Client: The target is a DUF3243 domain-containing protein from Bacillaceae: MSVLDNWDQWKGFLGERLNAADSKGLDGNSINEMAYRIGDYLANEVEARNPEERVLADLWKVADEQEQHTIANLMLKIVQHK

The starting minibinder is: SKKEEIIERLTTFSFPIRKNGKVSTSQLASAISVAIDFIIDNFDDDDDDDEVIYYVDFYTEKVSSDGDDEEYYLVVKVYKVIKKKQ

Predicted starting complex, target first:
Amino acid sequence: MSVLDNWDQWKGFLGERLNAADSKGLDGNSINEMAYRIGDYLANEVEARNPEERVLADLWKVADEQEQHTIANLMLKIVQHK
Amino acid sequence: SKKEEIIERLTTFSFPIRKNGKVSTSQLASAISVAIDFIIDNFDDDDDDDEVIYYVDFYTEKVSSDGDDEEYYLVVKVYKVIKKKQ
Repeated sequence: MSVLDNWDQWKGFLGERLNAADSKGLDGNSINEMAYRIGDYLANEVEARNPEERVLADLWKVADEQEQHTIANLMLKIVQHK
Repeated sequence: SKKEEIIERLTTFSFPIRKNGKVSTSQLASAISVAIDFIIDNFDDDDDDDEVIYYVDFYTEKVSSDGDDEEYYLVVKVYKVIKKKQ
């Protein structure tokens, strides 16, 4: 099933997959690092399909590494929020 | 204090992508799903004294072939990092 072009569907997809990993016992550090790596690739290599992805990419590109990890952590909280 | 790390690459997945080398959100989602499913099916819970972190690395790879157009792939590498407790 292809991932969708709108922000709500993207968030739902990521939340479902990362919550599944968390439920199976994958540790939070692994989940945080994965979020950072997804964010970095998304910002640099993926065509933004919606304005929300554009904003995140723009933030990521001006952020230093510590700020990028903070953005990733905030995105994790958003997508895993129950 | 310093900790020893052992990095093991568990597997690599490659997905063909557009000729412009750009990945759509749908292609990235598919790659994320495959990587997470692999980790869920393969992570090891026998790390009594060690801290284990799993992560993925995503990157675009260009492959040139004689006589063919340029081909681009989304490459996903899955790693296990073992941090030894002291």

Consultant: The structures and effects here come from prediction rather than measurement, and real binding may differ.

Client: The binder's strand residue Ile53 rests against target Asn29 and Ser30. Which binds more strongly, Ile53→Leu or the starting reference?

Consultant: They are predicted to be equivalent, so the reference stays. The similarly sized leucine keeps both contacts, though binder Glu51 loses its hydrogen bond to target Asn29.

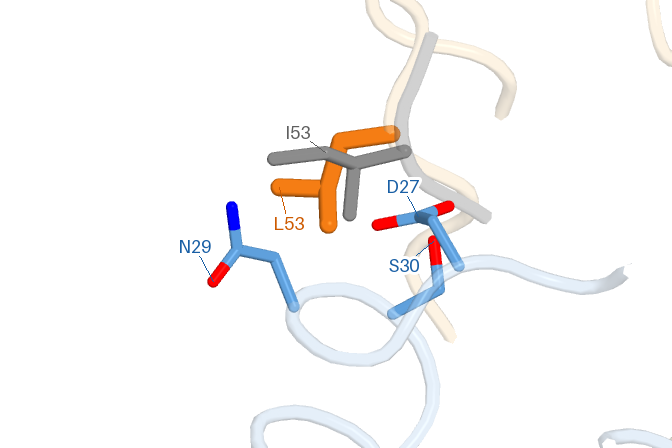
Ile53→Leu near target Asp27, Asn29 and Ser30, with the old side chain gray, the new orange and target residues blue. Here and below, any dashes link polar atoms that lie close in one sampled model; some don't hold up in repeat predictions, and the text doesn't count them.

Client: Ala29, in the binder's first helix, touches target Phe13. Does Ala29→Leu weaken binding?

Consultant: Yes, in the prediction. Leucine meets target Trp10 instead, while binder Ile32 loses Phe13 and Glu51 loses its bond to target Asn29. The bulk probably disturbs a close fit.

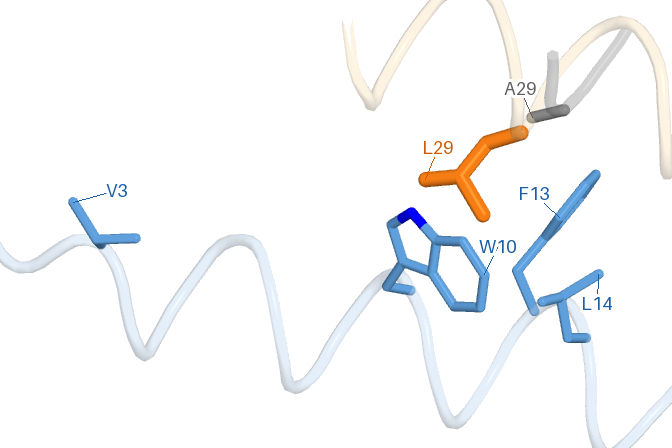
Ala29→Leu with target Val3, Trp10, Phe13 and Leu14.

Client: Helical Ile39 contacts target Leu26, and strand residue Thr60 hydrogen-bonds to target Tyr41. Is Ile39→Ala/Thr60→Ile neutral?

Consultant: No, it is modelled as detrimental. Both replacements only graze the target, and packing is lost between binder Ile36 and target Met34, and binder Phe58 and target Arg37. Either reduced hydrophobic contact or the missing hydrogen bond could be responsible.

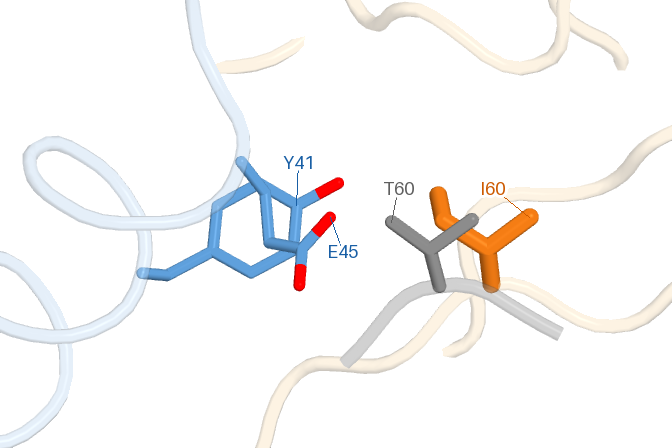
Thr60→Ile beside target Tyr41 and Glu45.

Client: Strand residue Asp57 forms a salt bridge with target Arg37. Would Asp57→Val compromise the hold?

Consultant: Unlikely; the expected hold is unchanged. Valine makes no lasting contact, suggesting the bridge contributes little. We keep the reference.

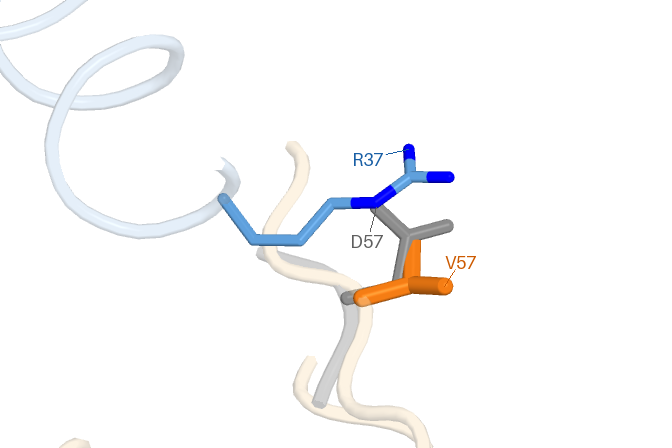
Asp57→Val near target Arg37.

Client: Helical Leu28 sits against target Trp10, Tyr41 and Leu42. Does Leu28→Phe cost us anything?

Consultant: No, it gains predicted binding and becomes the reference. The ring keeps those partners and adds target Ile38 and Val46, apparently filling this hydrophobic pocket more fully.

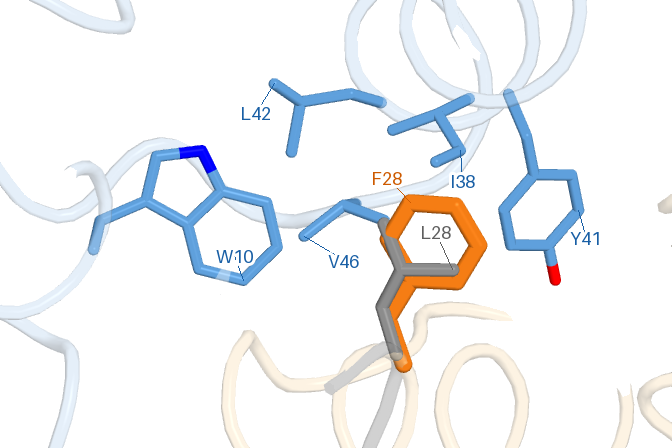
Leu28→Phe among target Trp10, Ile38, Tyr41, Leu42 and Val46.

Client: Phe28 occupies that pocket, and nearby Ser33 skims target Phe13 and Arg17. How does Phe28→Tyr/Ser33→Lys affect recognition?

Consultant: Computed recognition is essentially the same, so neither is kept. Tyrosine preserves the packing and hydrogen-bonds to the target's Ile38 backbone, and lysine leans on Phe13. Binder Arg18 approaches the like-charged target Arg49, possibly offsetting any gain.

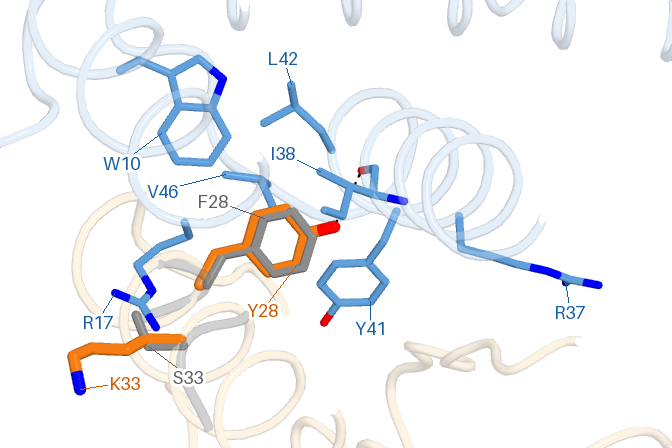
Phe28→Tyr/Ser33→Lys with target Trp10, Arg17, Arg37, Ile38, Tyr41, Leu42 and Val46.

Client: Helical Thr25 touches target Leu4 and Trp10, while Thr60 now hydrogen-bonds to target Tyr41 and Glu45. How does Thr25→His/Thr60→Asn rank against the reference?

Consultant: The variant is predicted to be stronger, and both substitutions carry forward. Histidine extends the packing to target Val46, Arg49 and Glu53 and hydrogen-bonds to Asp5 and Glu53. Asparagine keeps threonine's bonds and also rests on Tyr41. A polar ring plausibly suits this partly acidic site, but the credit cannot be divided.

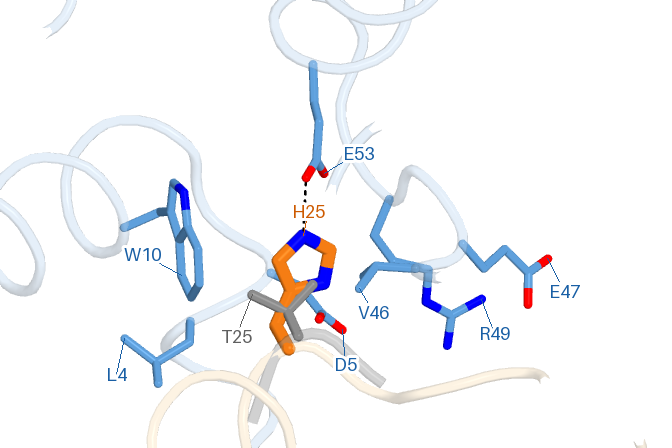
Thr25→His among target Leu4, Asp5, Trp10, Val46, Glu47, Arg49 and Glu53.

Client: Helical Ile36 lies against target Arg17 and Met34. Does Ile36→Leu make a weaker binder?

Consultant: Not weaker, just equivalent in the model, and we keep isoleucine. Leucine holds the same partners. Binder Phe58 gains target Met34, while binder Ile40 and Tyr54 lose target Ala20 and Leu26 respectively, perhaps an even trade.

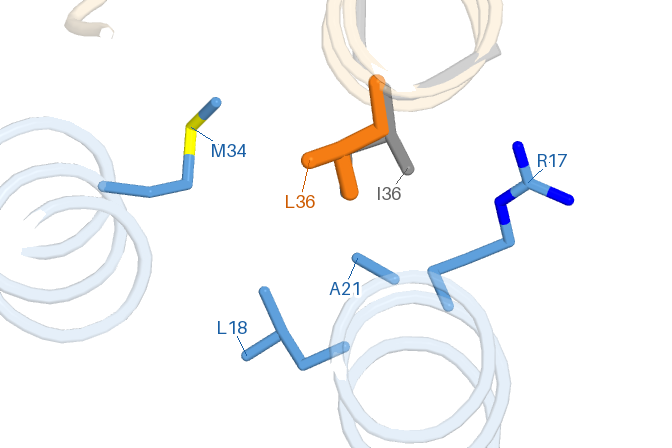
Ile36→Leu with target Arg17, Leu18, Ala21 and Met34.

Client: Loop residue Val23 contacts target Tyr41 and Val46, with a backbone-to-backbone hydrogen bond to Glu45. Is Val23→Ala neutral?

Consultant: Yes, it is predicted to be, so valine remains. Alanine gives up Val46 but retains Tyr41 and the backbone bond, which may matter more than side-chain size.

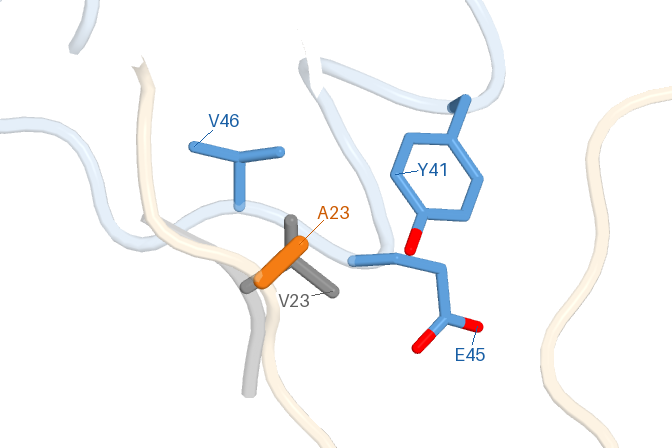
Val23→Ala beside target Tyr41, Glu45 and Val46.

Client: Strand residue Val56 only brushes target Met34 and Arg37 in the reference. Would Val56→Ala loosen the hold?

Consultant: Unlikely; the modelled hold tightens, making this the reference. Alanine settles onto Met34, as do binder Tyr55 and Phe58, and binder Glu51 hydrogen-bonds to target Asn29. The smaller side chain probably lets the strand sit closer.

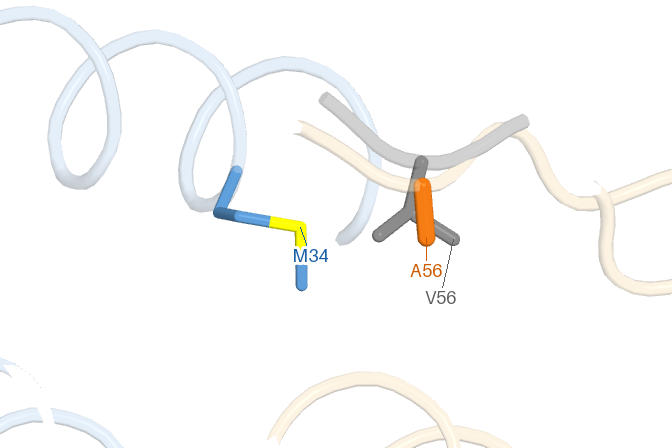
Val56→Ala against target Met34.

Client: Back at Ile53, against target Asn29 and Ser30, does Ile53→Thr cost any binding?

Consultant: Predicted binding holds, and the reference stands. Threonine keeps only Ser30, so a large hydrophobic side chain seems unnecessary beside these polar residues.

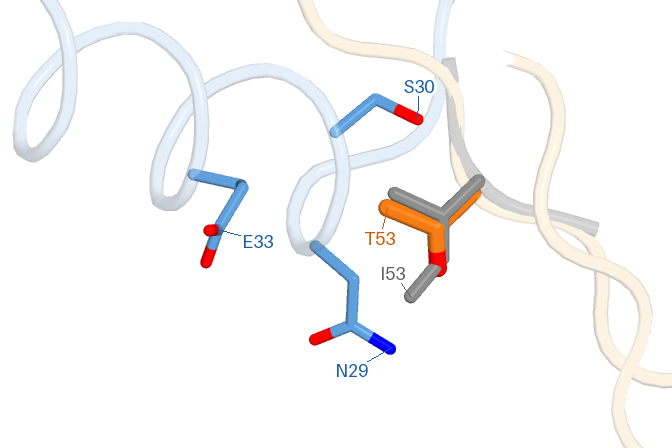
Ile53→Thr near target Asn29, Ser30 and Glu33.

Client: Ile36 still contacts target Arg17 and Met34, whereas strand residue Ser64 has no stable partner. What does Ile36→Leu/Ser64→Glu do for recognition?

Consultant: It looks the same in the prediction, so neither is adopted. Leucine adds target Leu18, but binder Ile40 loses target Ala20, perhaps cancelling the gain. Glutamate finds no partner either.

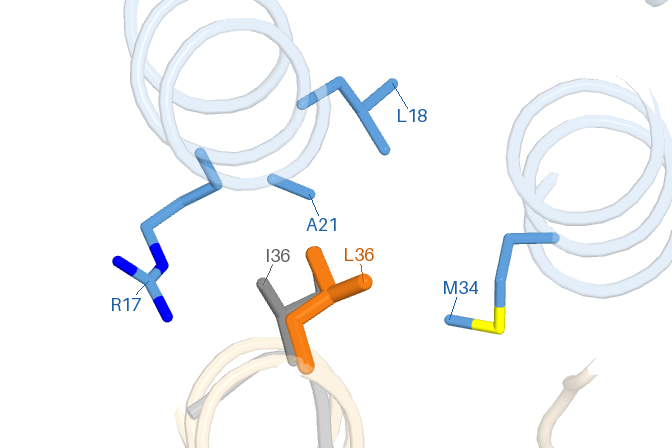
Ile36→Leu amid target Arg17, Leu18, Ala21 and Met34.

Client: Helical Ser26 lightly touches target Ser2 and Leu4. Which is stronger, Ser26→Asp or the reference?

Consultant: Neither, as computed, so serine stays. Aspartate hydrogen-bonds to Ser2, but a bond to the target's probably mobile terminus may be worth little.

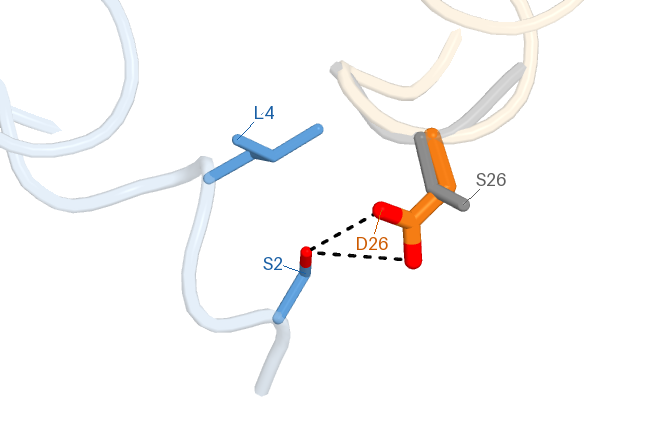
Ser26→Asp beside target Ser2 and Leu4.

Client: Loop residue Phe43 covers target Lys24, Gly25 and Leu26. Does Phe43→Ala weaken the binder?

Consultant: No, the prediction is equivalent, and the reference is retained. Alanine has no persistent contact, and binder Ile40 loses target Ala20. The contacts don't explain why this costs nothing.

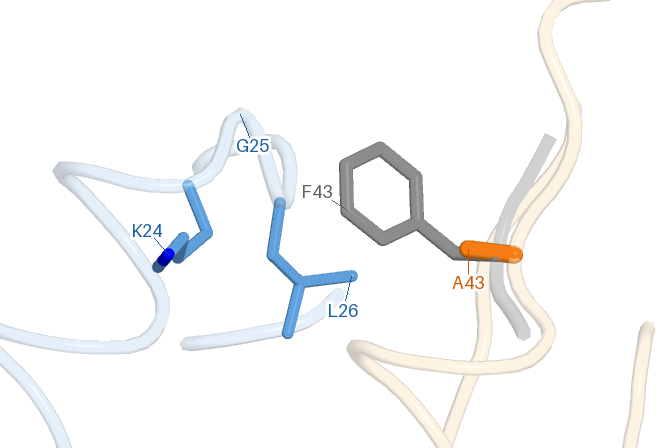
Phe43→Ala near target Lys24, Gly25 and Leu26.

Client: Strand residue Val52 just grazes target Asp27 and Ser30. Is Val52→Thr neutral?

Consultant: Yes, it is expected to be, so valine stays. The similarly shaped threonine grazes the same residues, probably too lightly for polarity to matter.

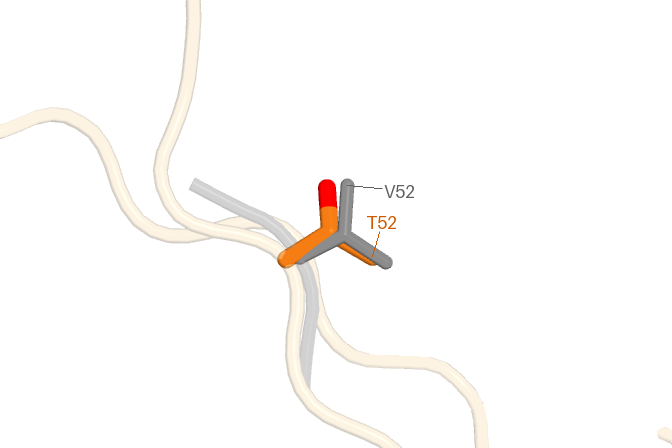
Val52→Thr, with no target residue close enough to be drawn.

Client: Returning to Phe43, over target Lys24, Gly25 and Leu26, would Phe43→Lys compromise the hold?

Consultant: Unlikely; the predicted hold stays the same, as does the reference. Lysine lies along Gly25 and Leu26 and hydrogen-bonds to the Lys24 backbone, while binder Ile40 again loses target Ala20. As with alanine, the ring appears dispensable.

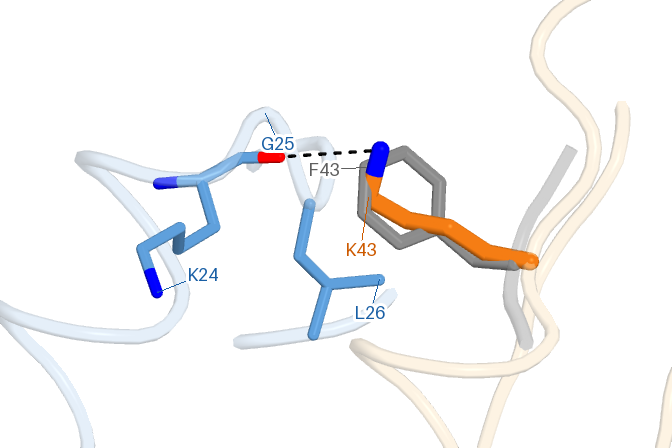
Phe43→Lys with target Lys24, Gly25 and Leu26.

Client: Which design is best overall?

Consultant: The one carrying Thr25→His/Leu28→Phe/Val56→Ala/Thr60→Asn, predicted to bind far better than the start, with a confidently modelled interface: SKKEEIIERLTTFSFPIRKNGKVSHSQFASAISVAIDFIIDNFDDDDDDDEVIYYADFYNEKVSSDGDDEEYYLVVKVYKVIKKKQ

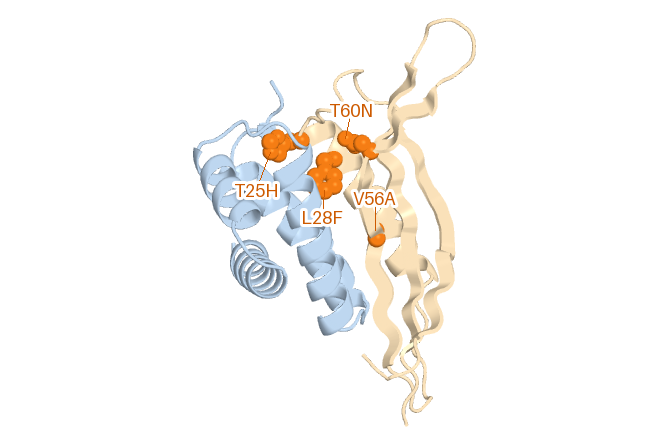
The final complex, with the target pale blue, the binder pale orange and side chains differing from the start as orange spheres.

Client: What does this target want from a binder?

Consultant: The predictions favor a helix and a strand packed closely against it. On the binder's helix, that means an aromatic ring at 28 in the pocket around target Trp10 and Tyr41, a small residue at 29 against target Phe13, and hydrophobic side chains at 32, 36, 39 and 40. On the strand, they favor alanine at 56 against target Met34, with aromatic neighbors at 55 and 58.

Histidine at 25, reaching target Asp5 and Glu53, is favored together with asparagine at 60, bonding to target Tyr41 and Glu45. Binder positions 23, 26, 43, 52, 53 and 57 tolerate the substitutions tried, and an added hydrogen bond need not improve predicted binding. The models argue against bulk at 29, and against trimming Ile39 while making position 60 nonpolar.